Student: One leucine stands out on this target: a nanobody glycine bonds to its backbone while an alanine rests against it. The target is a MazZ domain-containing dATP/dGTP diphosphohydrolase from an unclassified Caudoviricetes virus.

Target: MYLSKLFNSQRSFSAKAFAGQTPLGVFKHLEKEAVELEEDPSDLLEWADCFILTIDGAMRSRPTVASPEWCAIRTTEAMREKSKLVTRVRSIESFKAYLNEFPSDDLDSPHAWTYLTAILVNLAGHYGISPQQLYNVVERKIDINKSRKWGAVDPNNPDQPIHHIEE

Starting nanobody: EVQLVESGGGLVQPGGSLRLSCAASGSISGILVMAWYRQAPGKGRELVAGIAGSVLTKYADSVKGRFTISRDNAKNTLYLQMNSLRPEDTAVYYCAFSTKGSYKDEYLDYWGQGTLVTVSS

Computed backbone of the complex, before any changes:
């Protein structure tokens, strides 16, 4: 329910604002944001940035399959599975290490992306951030992003992270 | 127009203690960050301590181990327990809240007018 709202909200923004963005471009941005998150884990908007990138990547990996509702159900299932993968990542350092080893074939797997979302929810818990708190700040960050201006995806280099335009 | 109101400042000798309080004049929904900032004479404003969410605290290095931040979520009241006070802690102390979840200035929605803390013999 709550997750489905977040996926829908992000898609309604991202599909227009970042048309042509690839899963690899989203992943490169996620790697950058994970470094920023480690620099200030007490800034909840940094957690929101990482979360948003995982849900955006899931929906872009297979757009005809990975609907917001499908992704929300799969993420919920991944969190409930309490898999070794989801529970082993207990620090931002280990999350960065996991991203560094992330298989390139998994960039086109909505399941792999929804596992990243589940990992982040579990990881935030190790930092004292409840799922409800995380979802609240994600919703606010999506609203912040909707109010900004963003650079266009370069069609000749679609794998580059997108940055907002100041002013 | 909701405002934050600080109290508990005053004059104290080095090594002494003070407890600051901050309360909102009205209801604020969705507070994600509560923080104390301070500004000493001739210096810029700096973060002293903050709480993100319910339990995720951060402290300036200069106050770690001496200051303790806490909150009462039911009343949206923020506290700062200041122990082992030093002359360099002399400053105007401000509370600030964010409904956006960040300590960056553009996301700090509510500010108090400040309370003076003077640490002097």

How do we judge replacements in the nanobody?

Tutor: Each trial is compared with the working design, the best so far. All structures and effects are computed, not measured. Numbering runs sequentially along each chain.

Student: Trial 1 combines L56F in CDR2 with Y103Q in CDR3. Both original residues touch target S42, and L56 also meets I129. Is my colleague right to expect weaker binding?

Tutor: Yes, far weaker in the prediction. No reliable pose emerges, and neither replacement can be blamed individually.

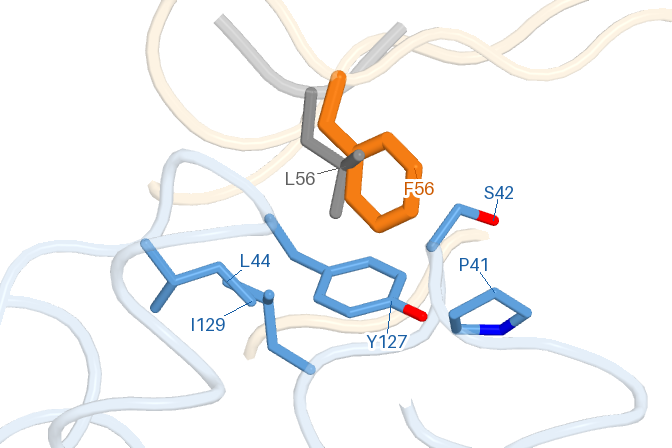
L56F near target S42 and I129, with the old side chain gray, the new one orange and target residues blue. Throughout, dashed lines are the polar contacts of just the one model drawn; the text goes by what most predictions agree on, which may be fewer bonds.

Student: Trial 2 makes L32A and Y107A. CDR1's L32 touches target V137, while Y107 lies against L45 and I144 and hydrogen-bonds to R148. True or false: binding suffers.

Tutor: True, predicted binding falls sharply, with no dependable pose. Alanines probably leave too little side chain to cover those hydrophobic residues.

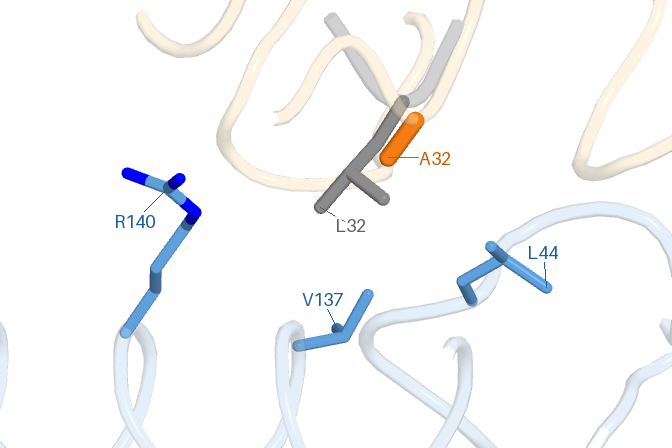
L32A with target L44, V137 and R140.

Student: Trial 3 introduces K104Q in CDR3, where the lysine only grazes target D43 and E46. What happens?

Tutor: Predicted binding drops steeply and the pose becomes uncertain. Such faint contacts hardly explain that, though positive charge may help near two acidic residues.

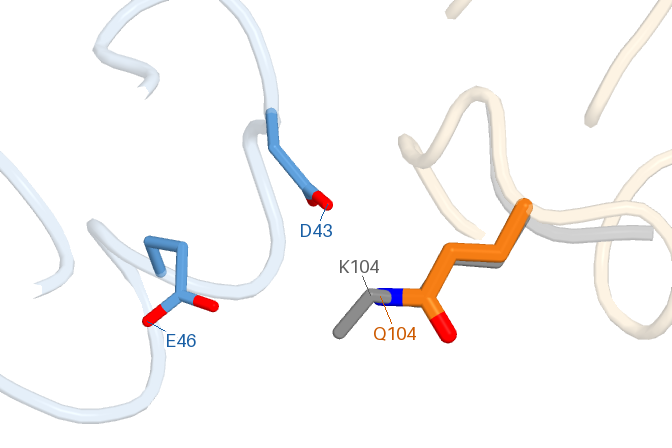
K104Q with target D43 and E46.

Student: Trial 4 is V55R in CDR2, where valine brushes target G128. Does it gain or lose affinity?

Tutor: Neither, as modelled. Arginine rests on G128 and hydrogen-bonds to the target's H126 backbone, but nanobody Y107 loses its bond to R148, perhaps offsetting that. We keep valine.

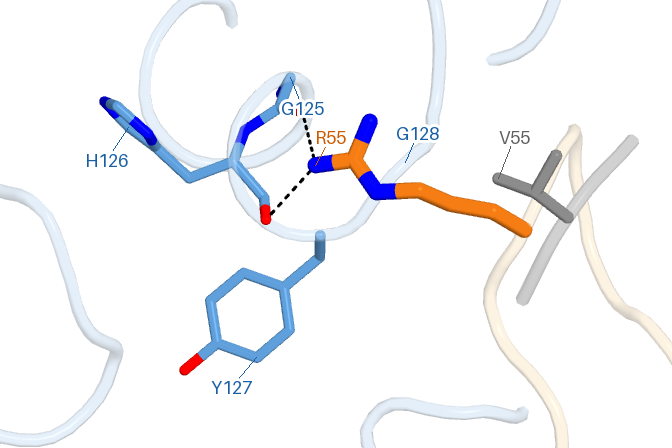
V55R with target H126 and G128.

Student: Trial 5 is T99L in CDR3, where the backbone hydrogen-bonds to target R140. My colleague expects poorer binding. Do you?

Tutor: No, predicted binding is comparable. Leucine preserves the bond, presumably because the main chain makes it. Threonine stays.

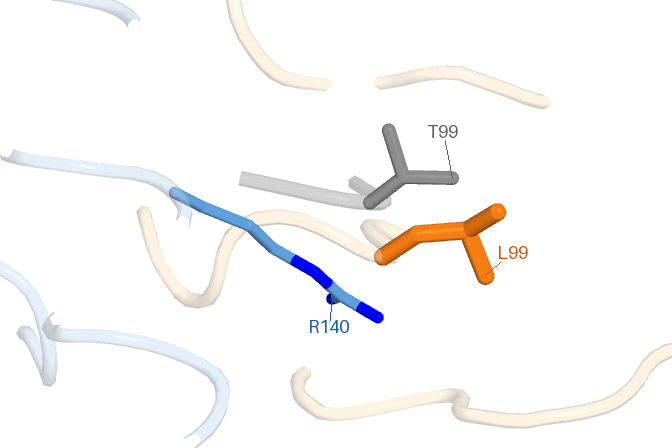
T99L with target R140.

Student: Trial 6 pairs A52Y with T99W. CDR2's A52 sits against target L44, and T99 bonds to R140. True or false: this binds less well.

Tutor: True, much less well by prediction, and no convincing pose remains. Either large ring might crowd the interface.

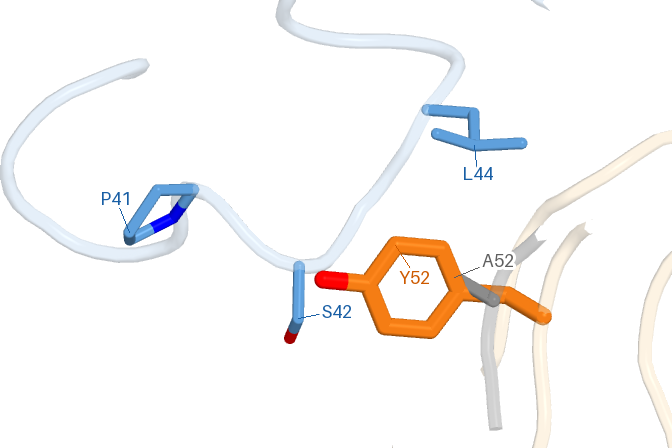
A52Y with target P41, S42 and L44.

Student: Trial 7 brings S54N and K100Y. The serine skims target Q133, and the lysine leans on I144. What does binding do?

Tutor: Predicted binding increases, and both replacements enter the working design. N54 hydrogen-bonds to target Q133 and pairs backbones with G128, while Y100 covers R140 and I144. Nanobody T99 gains a bond to R140, though Y107 loses its bond to R148. An amide suits a glutamine partner and a ring can lie along arginine, so both may contribute.

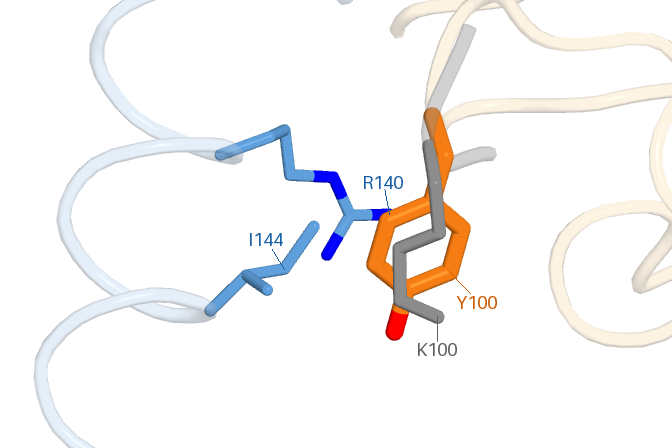
K100Y with target R140 and I144.

Student: Trial 8 makes G53I and S102I. The glycine lightly touches target L44, G128 and Q133; the serine hydrogen-bonds to D43 and contacts L45. Gain or loss?

Tutor: A large predicted loss, without a trustworthy pose. Isoleucine may be too bulky at 53, and its side chain cannot hydrogen-bond at 102.

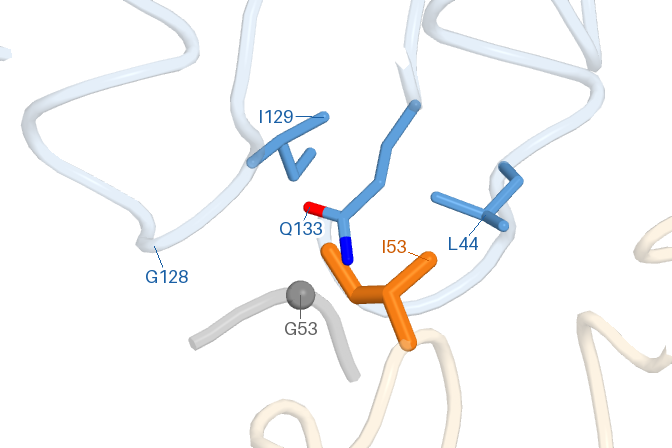
G53I with target L44, G128, I129 and Q133.

Student: Trial 9 combines N54G and Y100V, replacing the partners of target G128 and Q133, and of R140 and I144. Is my colleague right that binding weakens?

Tutor: Yes, the predicted loss is large, with no settled pose. Shrinking both residues probably removes support from two patches.

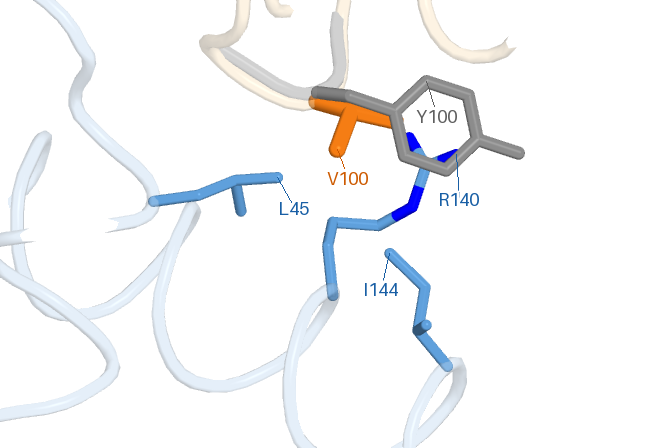
Y100V with target L45, R140 and I144.

Student: Trial 10 takes N54G alone, at the residue bonded to target G128 and Q133. True or false: binding declines.

Tutor: True, predicted binding falls, though less than in trial 9. Glycine holds no stable target contact, perhaps because it lacks the amide and loosens the loop. The comparison suggests Y100V does additional harm.

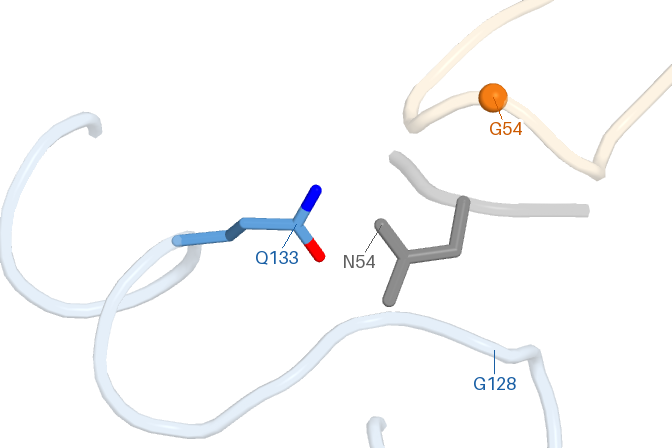
N54G with target G128 and Q133.

Student: Trial 11 introduces only S102V, where serine bonds to target D43 and touches L45. What follows?

Tutor: Predicted binding decreases greatly, and no credible pose is found. Valine lacks the hydroxyl that suits aspartate, and its branching may crowd the spot.

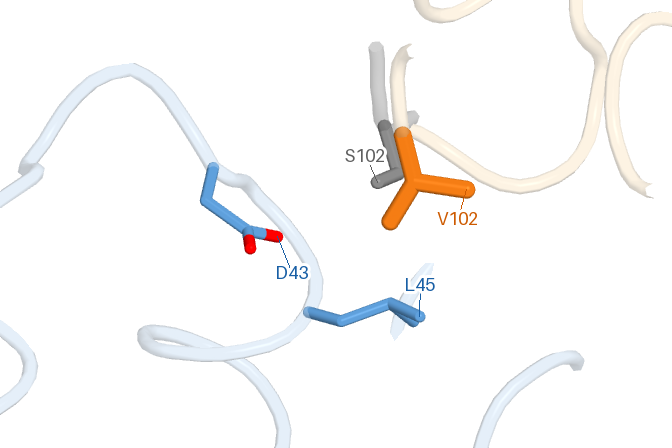
S102V with target D43 and L45.

Student: Trial 12 pairs G30R with Y103F. The CDR1 glycine has no lasting target contact, and the tyrosine rests on target S42. Does affinity rise or fall?

Tutor: Predicted affinity rises, and both are carried forward. R30 forms a salt bridge with target E139, while F103 still rests on S42. Nanobody N54 adds a bond to the G128 backbone and L56 gains packing against Y127 and I129, although K58 loses a bond to S42. The charge pair is a plausible cause, but it is not isolated.

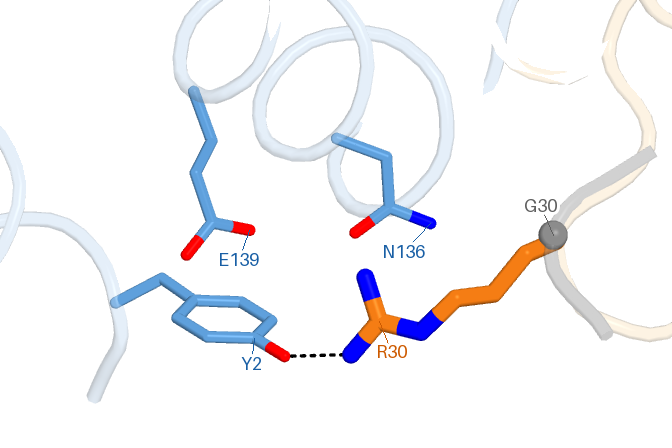
G30R with target Y2, N136 and E139.

Student: Trial 13 makes G53Y and Y100R. G53 grazes target L44, G128 and Q133; Y100 covers I144 and R140, hydrogen-bonding to the latter. My colleague suspects poorer binding. Is that so?

Tutor: Yes, far poorer by prediction, with the pose unresolved. Tyrosine may not fit at 53, and arginine at 100 could repel target R140.

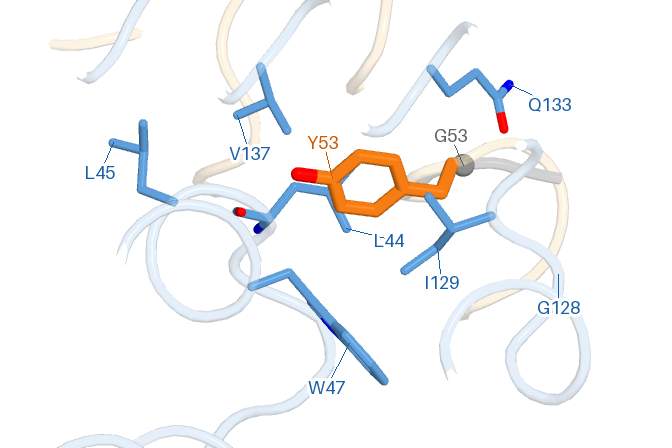
G53Y, laid onto the earlier design's pose, with target L44, G128, I129 and Q133.

Student: Trial 14 combines R30L and Y107V. R30 pairs with target E139, and Y107 covers L45 and I144. True or false: affinity drops.

Tutor: True, the computed drop is large. L30 settles against target Q132, Q133 and N136 without a salt bridge, V107 makes no consistent contact, and nanobody S102 loses its bond to D43. Lost charge and lost reach could both matter.

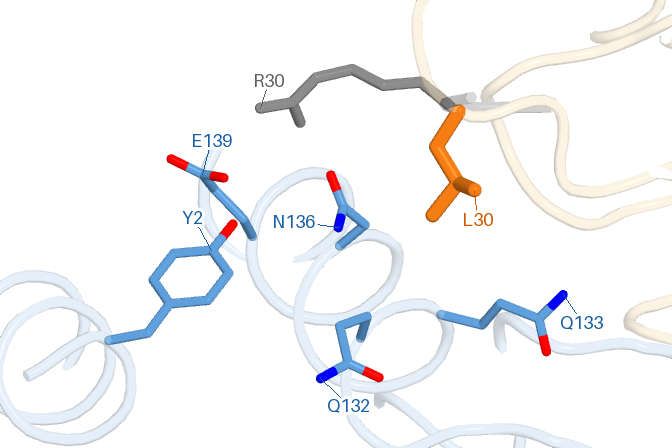
R30L with target Q132, Q133, N136 and E139.

Student: Trial 15 introduces Y100I and S102A. The tyrosine engages target R140 and I144, the serine D43 and L45. What happens to binding?

Tutor: It decreases heavily in the model. I100 touches target L45 and R140 but misses I144, and A102 keeps only L45. Both hydrogen bonds, to R140 and D43, disappear, suggesting that nonpolar contact alone is insufficient here.

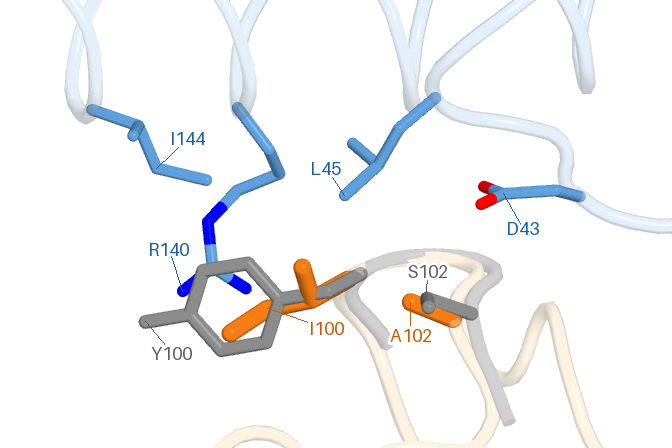
Y100I and S102A with target D43, L45, R140 and I144.

Student: Trial 16 makes V55R in the current working design, where valine brushes target Y127 and G128. Gain or loss?

Tutor: A predicted gain, so arginine is kept. Its long side chain again rests on G128 and reaches the target's H126 backbone, while nanobody N54 gives up its extra bond to G128. Unlike in trial 4, there is no Y107 bond to R148 to lose, which may explain the difference.

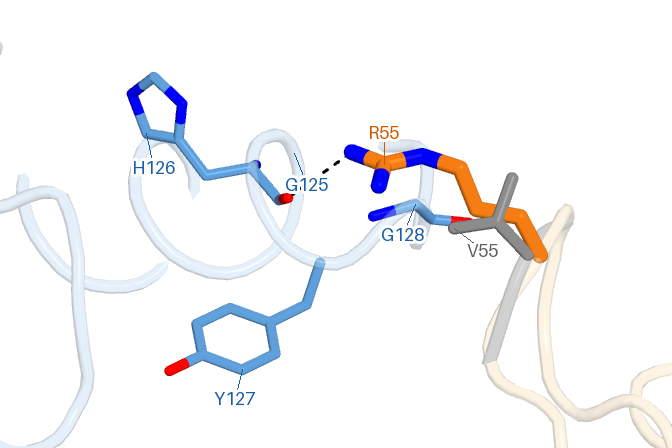
V55R with target H126, Y127 and G128.

Student: Trial 17 pairs R55N with T99S. R55 contacts target H126 and G128, and T99 bonds to R140. Is my colleague right to expect a loss?

Tutor: Yes, a large predicted one. N55 merely skims target Y127 and G128, and nanobody R30 loses its salt bridge with E139. S99 still bonds to R140, so asparagine's shorter reach is the likelier cause, though unproven.

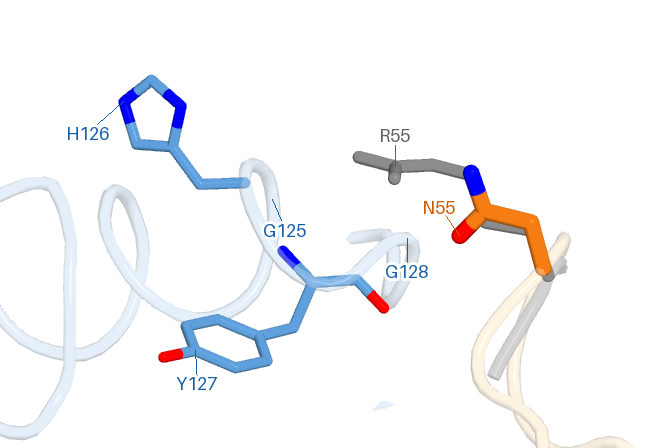
R55N with target H126, Y127 and G128.

Student: Trial 18 makes K58A and Y100F. CDR2's K58 forms a salt bridge with target D40, and Y100 covers R140 and I144. True or false: binding weakens.

Tutor: True, predicted binding is far weaker. A58 only grazes target S42, while F100 retains both contacts. That points toward the lost salt bridge, although the missing hydroxyl may also count.

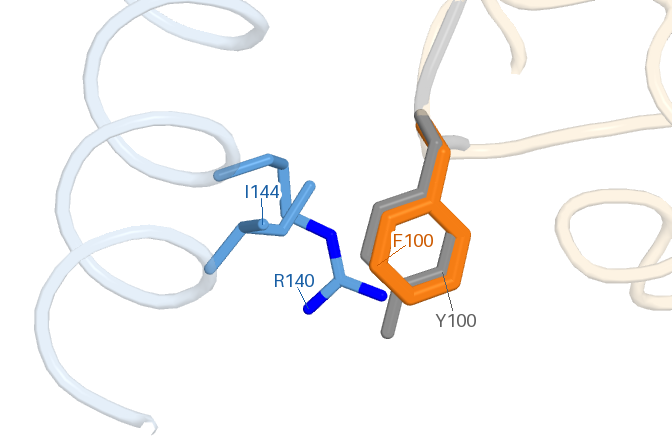
Y100F with target R140 and I144.

Student: Which design is best overall?

Tutor: The one from trial 16, carrying G30R, S54N, V55R, K100Y and Y103F. It is predicted to bind far better than the start, with moderate confidence in the interface.

Final nanobody: EVQLVESGGGLVQPGGSLRLSCAASGSISRILVMAWYRQAPGKGRELVAGIAGNRLTKYADSVKGRFTISRDNAKNTLYLQMNSLRPEDTAVYYCAFSTYGSFKDEYLDYWGQGTLVTVSS

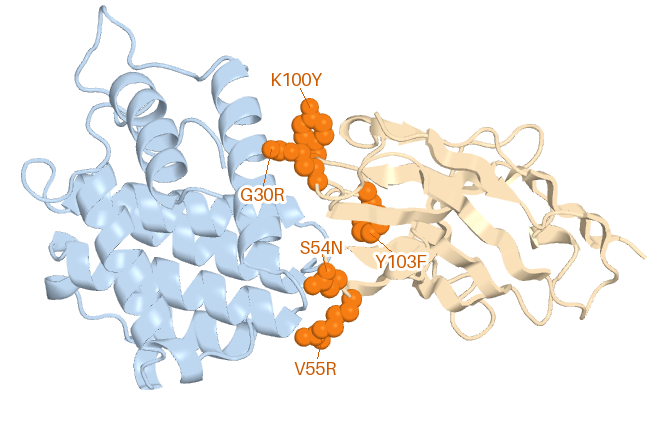
The final complex, with the target pale blue, the nanobody pale orange and side chains that differ from the start as orange spheres.

Student: So what does this target want?

Tutor: The predictions favor positive nanobody residues near its acidic ones: R30 at E139, K58 at D40 and K104 near D43 and E46. They favor hydrogen bonds from N54 to Q133 and G128, R55 to H126, T99 to R140, S102 to D43, and the G101 backbone to L44. For packing, they favor leucines at 32 and 56, and rings at 100, 103 and 107 over target R140, I144, S42 and L45.

They argue against bulk at nanobody positions 52 and 53, nonpolar residues at 102, and shortening 54, 55, 100 or 107. The single replacements support 54, 55, 102 and 104 most directly; the other preferences rest on paired changes or modelled contacts.